# Reading a minibinder's interface with a bacterial toxin

The target is a bacterial toxin, or one domain of it: MAKVIFRQEAINDLNDIWTYTYEKWSEKQADTYYATIKITCSGIGENPTIGKEYHGINRKLLGLTSGKHIIFYQQISNERIEIVRILHERMDLENQITY

The starting design is a 90-residue minibinder: NEEENKKFMKGVKAKVALLAFFIDMYVSYFLVPEEEWEDIQKNFAGLLDKLEEVKDNPKLYAEVKKLLERLQKKVDKLKKVYEKQLAEAQ

Predicted structure:
């Protein structure tokens, strides 16, 4: 089981997601959506190969859908996964991810 | 006024949700002395109690901000310990 860490950009993405969901729908829906993302991130730790490859952006980058967002991550060691970004599925992904 | 209170409460709730997210993630991952975990939970509970007080008393906003900053620092310390433990397990 790999341990999951978050890049600052992904932490900022989480904050934006909660805030948008809160304003659009409700606090309860924002908290529920965070729970969904958290479950997906834990699942990545349990099986780091579960995501799709995004070779057009980065050869090491994987992505796994959680709700309307894609959780982008890479394995940085046998025991560590880094969540790079959490971006809406309709965003222009090549312009949003930097290395 | 009421709009300023709403904006303040929204910002605080966003930070509380983010802290809760990371506290839950980190609890399952690292060996932290039970005393430090209990301290984090006490501070989190105290923050929630203070948020109930601030609904009718904007003079308490500065106190809530200080509690948030303190809790954030405690969580950041645990994150650094967690990352160090992972590096040493290599």

Every structure and binding outcome here is computed, and none is measured.

The binder lays its first helix across the toxin. At one end, binder Lys10 and Lys13 form salt bridges with target Glu23 and Glu27. In the middle, binder Ala14, Ala17, Leu18, Phe21, Phe22 and Met25 cover a hydrophobic surface that includes target Phe6, Leu14, Trp18 and Tyr34, while binder Asp24 pairs with target Lys38. Binder Tyr29, along with Tyr82 and Leu86 from the third helix, meets the target's N-terminal strand.

Below, residues belong to the binder unless marked as the target's, and each variant is compared with the best design so far.

## Tyr29Gln

If Tyr29Gln is introduced, the predicted verdict for binding is improvement. Glutamine preserves tyrosine's packing against target Lys3 and Val4 and its backbone hydrogen bond to that lysine. It also hydrogen-bonds to the backbone of target Val4, which may explain the gain. The mutation is kept.

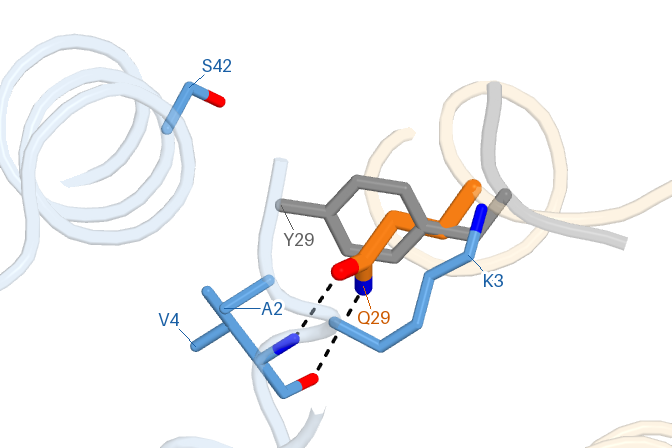
Tyr29Gln beside target Lys3 and Val4, with the old side chain gray, the new one orange and target residues blue. Here and below, any dashes link polar atoms that lie close in one sampled model; the text follows the consensus of the predictions, so the two can differ.

## Gln90Lys

According to the structural model, Gln90Lys leaves binding essentially unaffected. The terminal glutamine hydrogen-bonds to target Ser77, whereas lysine finds no lasting partner, suggesting that this bond contributes little. Gln90 stays.

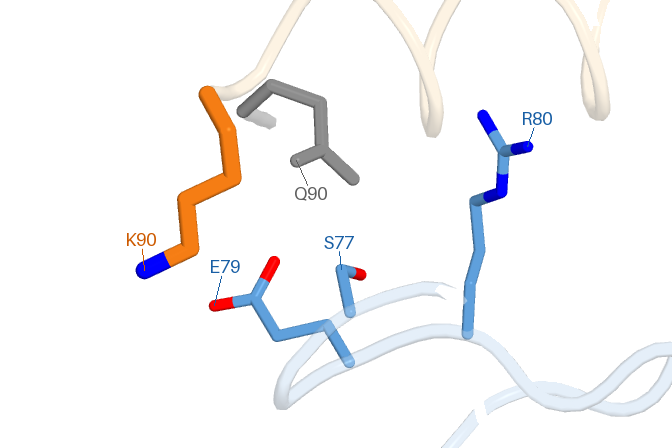
Gln90Lys near target Ser77, Glu79 and Arg80.

## Ala14Met + Phe21Met + Tyr82Ile + Leu86Phe

In this model, Ala14Met + Phe21Met + Tyr82Ile + Leu86Phe appears to make binding far worse. Beforehand, Ala14 rests on target Trp18, Phe21 nestles among target Phe6, Leu14, Tyr34, Ile37 and Lys38, and Tyr82 and Leu86 touch the target's strand. The variant cannot be placed reliably and is dropped. Crowding at position 14 or loss of the ring at 21 could be responsible, but neither is tested alone.

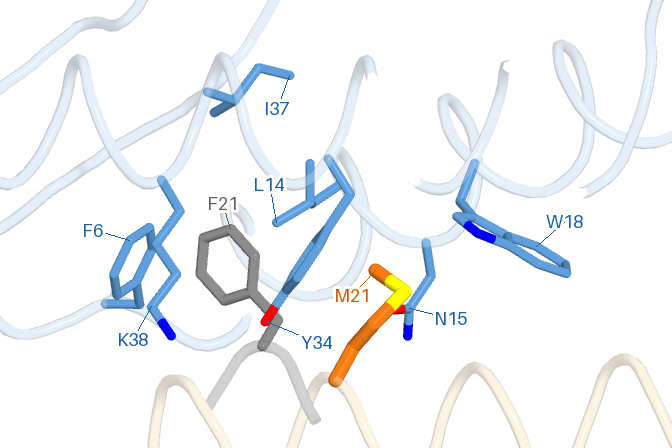
Phe21Met among target Phe6, Leu14, Tyr34, Ile37 and Lys38.

## Asp24Leu

Given Asp24Leu, the model expects greatly diminished binding. Leucine cannot reproduce aspartate's salt bridge with target Lys38, and the binder adopts a different pose, with Leu24 against target Trp18, Asp31 and Tyr34. The charge pair probably helps hold the helix in register, and Asp24 stays.

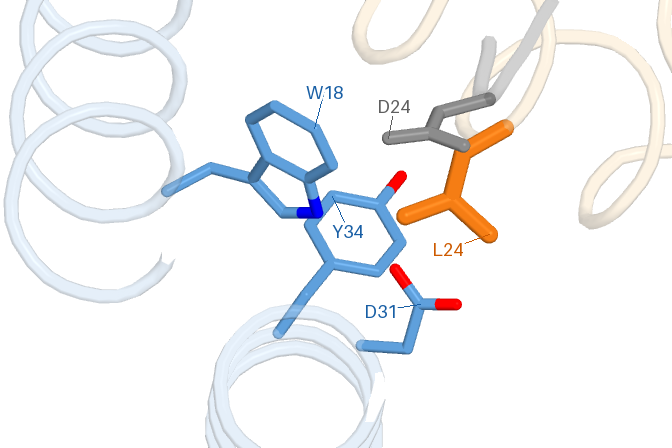
Asp24Leu near target Trp18, Asp31 and Tyr34, with the old binder laid onto the new pose.

## Leu31Asp

Leu31Asp yields a stronger predicted binder. Neither side chain at this loop position touches the target consistently, although Glu83 now packs against target Ile5. The local contacts do not explain the gain, which may be indirect. Asp31 is carried forward with Gln29.

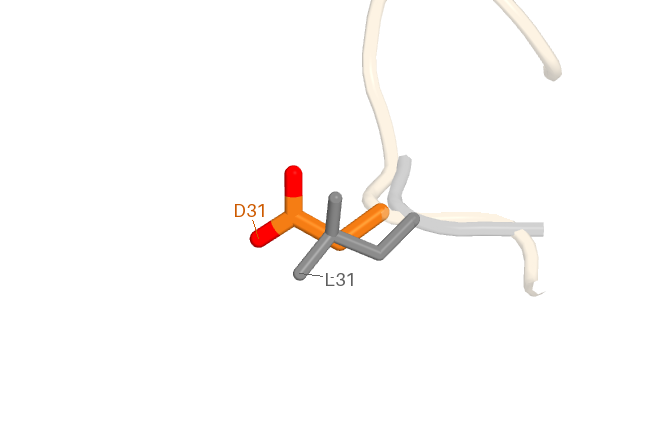
Leu31Asp, with no target residue close enough to draw.

## Pro33Ser

As far as modelled binding goes, Pro33Ser is detrimental. Neither residue engages the target, but nearby Phe30 loses its contact with target Lys3. Proline restricts the backbone and may help position this version of the loop. The variant is set aside.

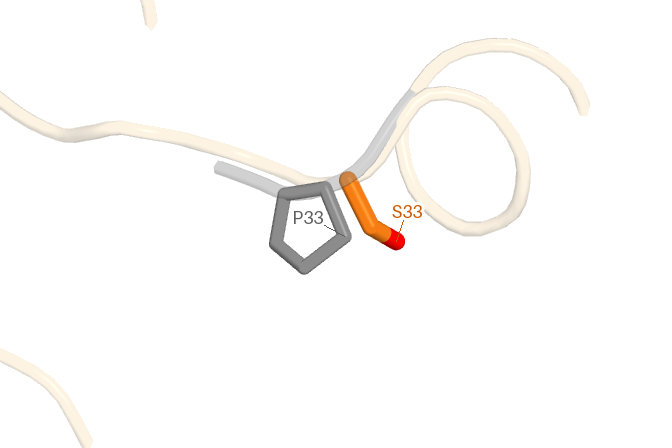
Pro33Ser, with no target residue in drawing range.

## Lys13Ile + Asp24Val + Glu83Phe

If Lys13Ile + Asp24Val + Glu83Phe is introduced, the prediction is severe impairment. The hydrophobic replacements cannot form the salt bridges from Lys13 to target Glu27 and from Asp24 to target Lys38, and Glu83, which lay against target Ile5, is also replaced. No dependable pose emerges, and the variant is dropped. The result echoes Asp24Leu, though all three mutations may contribute.

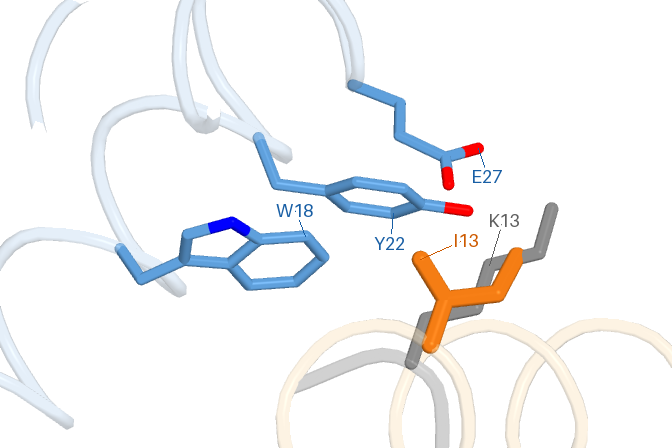
Lys13Ile near target Trp18, Tyr22 and Glu27, with the variant laid onto the earlier pose.

## Tyr26Phe + Glu83Leu + Leu86Glu + Ala87Ser

According to the structural model, Tyr26Phe + Glu83Leu + Leu86Glu + Ala87Ser decreases binding. Leu86 packs against target Lys3 and Arg80, whereas Glu86 sits near target Glu79, where like charges may repel. Position 83 loosens its hold on target Ile5, position 26 loses its faint contacts, and position 87 still only grazes target Arg80. None of these mutations is kept.

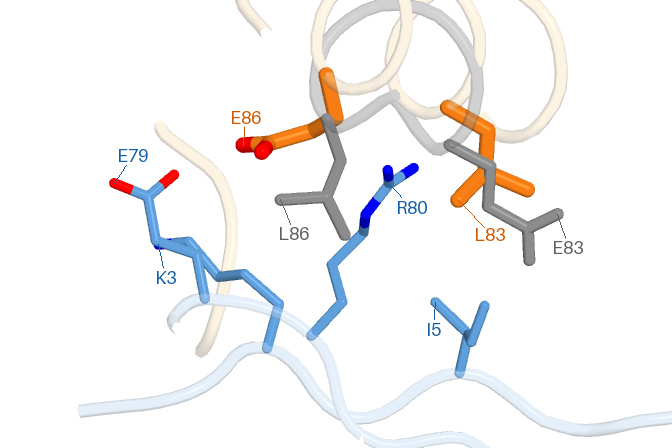
Leu86Glu + Glu83Leu near target Lys3, Ile5, Glu79 and Arg80.

## Tyr26Glu + Gln29Tyr + Pro33Ser + Ala87Lys

In this model, Tyr26Glu + Gln29Tyr + Pro33Ser + Ala87Lys appears to make binding better. Where Tyr26 merely brushes target Ile5 and Phe6, Glu26 forms a salt bridge with target Lys3. Tyr29 gives up the backbone bond to that lysine but reaches target Met1 and retains the hydrogen bond to target Val4, so that bond does not require glutamine. Ser33 and Lys87 make no persistent contact.

Elsewhere, Asp31 gains packing and a backbone hydrogen bond with target Lys3, and Met25 reaches target Cys41, while Leu18, Phe30 and Glu83 lose contacts. Closer engagement of target Lys3 plausibly helps, but no single mutation can be credited. All four are kept, including Pro33Ser, which was unfavorable alone.

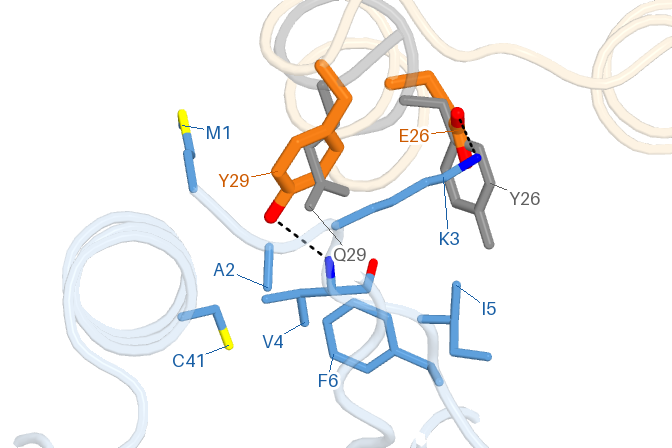
Gln29Tyr + Tyr26Glu beside target Met1, Lys3, Val4, Ile5 and Phe6.

## Phe22Leu + Tyr29Gln + Phe30Asn

Given Phe22Leu + Tyr29Gln + Phe30Asn, the model expects improved binding. The smaller Leu22 keeps target Phe6 but releases target Ile11 and Leu14, and Leu18 picks up the contact with that isoleucine. Gln29 lets go of target Met1 while still bonding to target Val4, and position 30 has no regular partner before or after.

Asp31 switches its salt bridge from target Arg80 to target Lys3, which Glu26 releases. The benefit may come from this rearrangement as a whole, and all three mutations are carried forward.

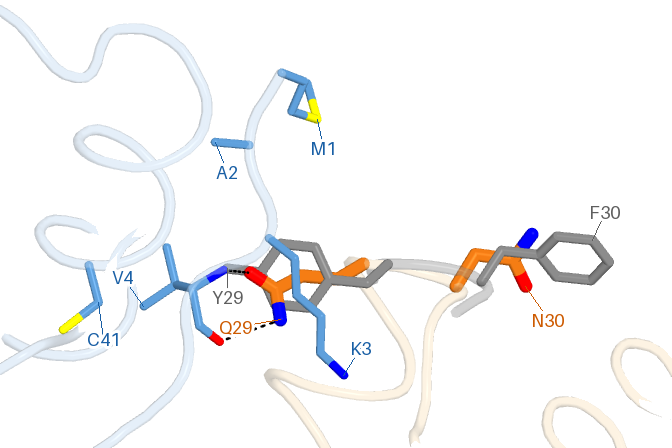
Tyr29Gln + Phe30Asn near target Met1, Lys3 and Val4.

## Lys87Ala

Lys87Ala leaves a binder predicted to be about equally good. Neither residue at this third-helix position holds on to the target, which fits the unchanged outcome. Lys87 stays.

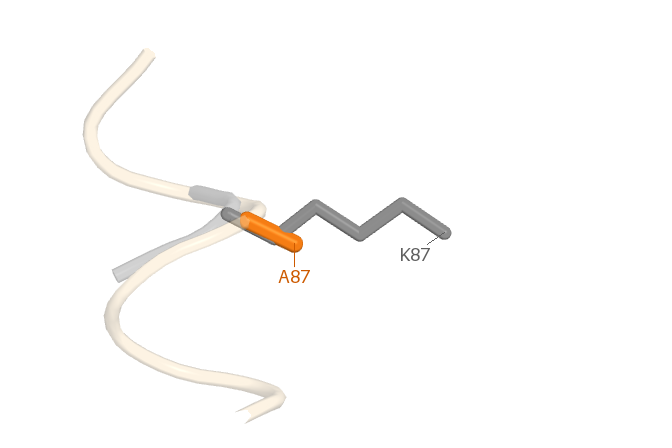
Lys87Ala, with no target residue near enough to show.

## Lys10Arg + Phe21Glu + Asp31Thr

For predicted binding, Lys10Arg + Phe21Glu + Asp31Thr is highly detrimental. Beforehand, Lys10 pairs with target Glu23, Phe21 occupies the hydrophobic center, and Asp31 holds target Lys3. The variant has no trustworthy pose and is dropped. Placing a charge in the nonpolar site at position 21 seems the likeliest cause, though that mutation is not isolated.

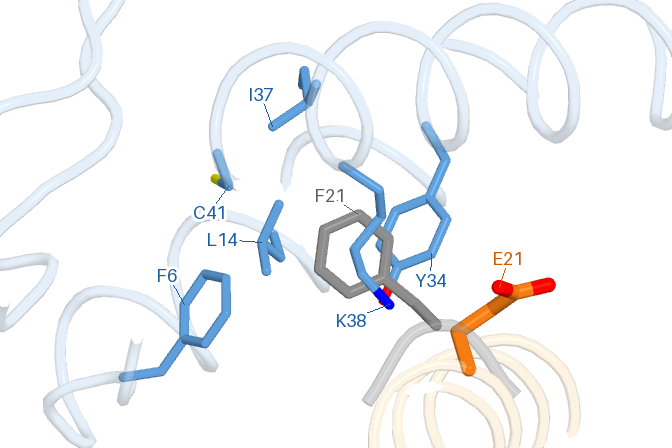
Phe21Glu among target Phe6, Leu14, Tyr34, Ile37 and Lys38.

## Asp31Leu

If Asp31Leu is introduced, the computed verdict is no real change. Leucine keeps the packing and backbone hydrogen bond with target Lys3, and Glu26 takes over the salt bridge, perhaps compensating. Aspartate's earlier advantage thus seems to depend on its surroundings. Asp31 stays.

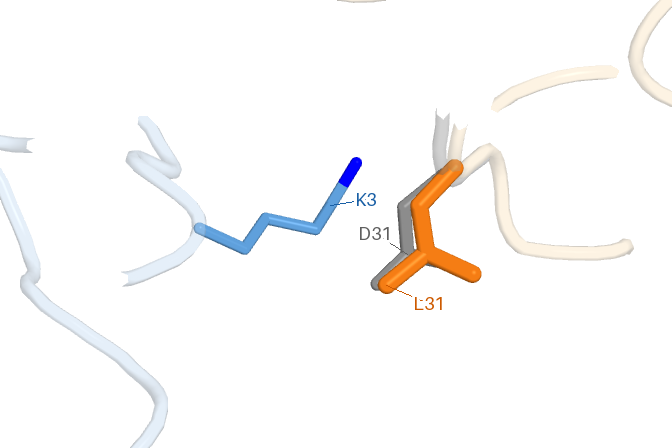
Asp31Leu beside target Lys3.

## Asn1Ser + Asp31Ser + Lys59Glu + Lys80Ala

According to the structural model, Asn1Ser + Asp31Ser + Lys59Glu + Lys80Ala leaves binding about the same. Positions 1, 59 and 80 have no stable target contact in either design. Ser31 loses the salt bridge to target Lys3 but preserves the packing and backbone bond, again suggesting that this charge is dispensable. The variant is not adopted.

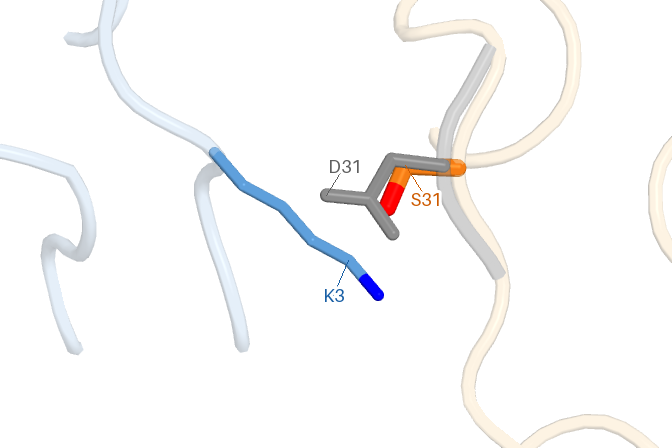
Asp31Ser beside target Lys3.

## Leu22Phe

In this model, Leu22Phe appears to make binding no better or worse. The ring adds target Ile11 and Leu14 to the existing contact with target Phe6, but Leu18 loses target Ile11 and Met25 loses target Phe6. Neighboring side chains seem to trade the same surface. Leu22 stays.

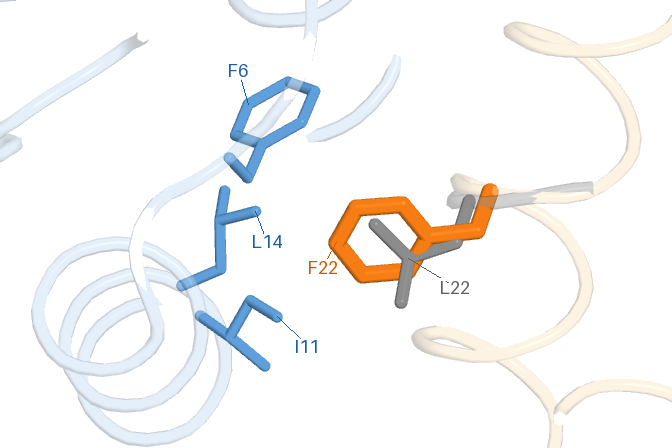
Leu22Phe against target Phe6, Ile11 and Leu14.

## Leu22Arg

Given Leu22Arg, the model expects essentially unaltered binding. Arginine leans on target Ile11 instead of target Phe6, and the salt bridge to target Lys3 passes from Asp31 to Glu26. Its long aliphatic stem may supply packing while its charge stays solvated. Leu22 is retained.

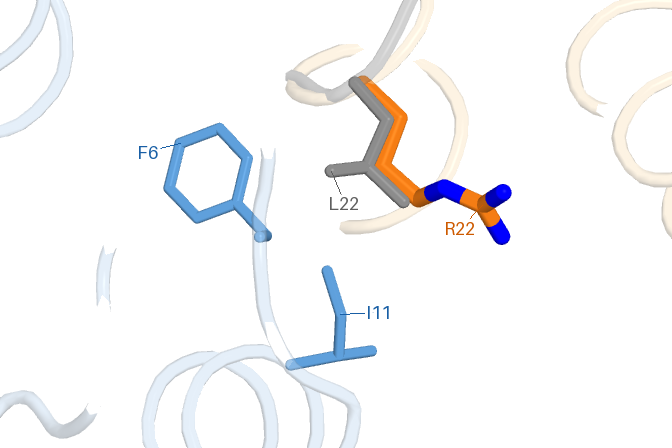
Leu22Arg near target Phe6 and Ile11.

## What this target wants from a binder

The best design overall carries Phe22Leu + Tyr26Glu + Tyr29Gln + Phe30Asn + Leu31Asp + Pro33Ser + Ala87Lys. It is predicted to bind far better than the start, with a confidently modelled interface.

Its sequence is: NEEENKKFMKGVKAKVALLAFLIDMEVSQNDVSEEEWEDIQKNFAGLLDKLEEVKDNPKLYAEVKKLLERLQKKVDKLKKVYEKQLKEAQ

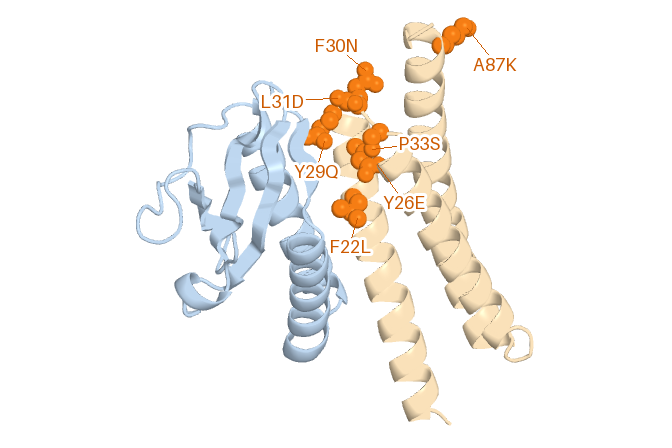
The final complex, with the target pale blue, the binder pale orange and side chains that differ from the start as orange spheres.

The predictions favor a helix with a hydrophobic center: small Ala14 and Ala17 against target Trp18, and aromatic Phe21 flanked by Leu18 and Met25. Complementary charges border this patch, with Lys10 and Lys13 facing target Glu23 and Glu27, and Asp24 facing target Lys38. Position 22 accepts leucine, phenylalanine or arginine.

At the target's strand, the predictions favor a hydrogen bond from Gln29 to the backbone of target Val4, a backbone bond from position 31 to target Lys3, and acidic partners for that lysine among Glu26, Asp31 and Glu36. In this setting, position 31 also tolerates leucine or serine.

The predictions argue most directly against a hydrophobic replacement for Asp24. Less certainly, because the evidence comes from combined mutations, they disfavor replacing Phe21, enlarging Ala14, removing the charge of Lys13 or placing an acid at position 86 near target Glu79.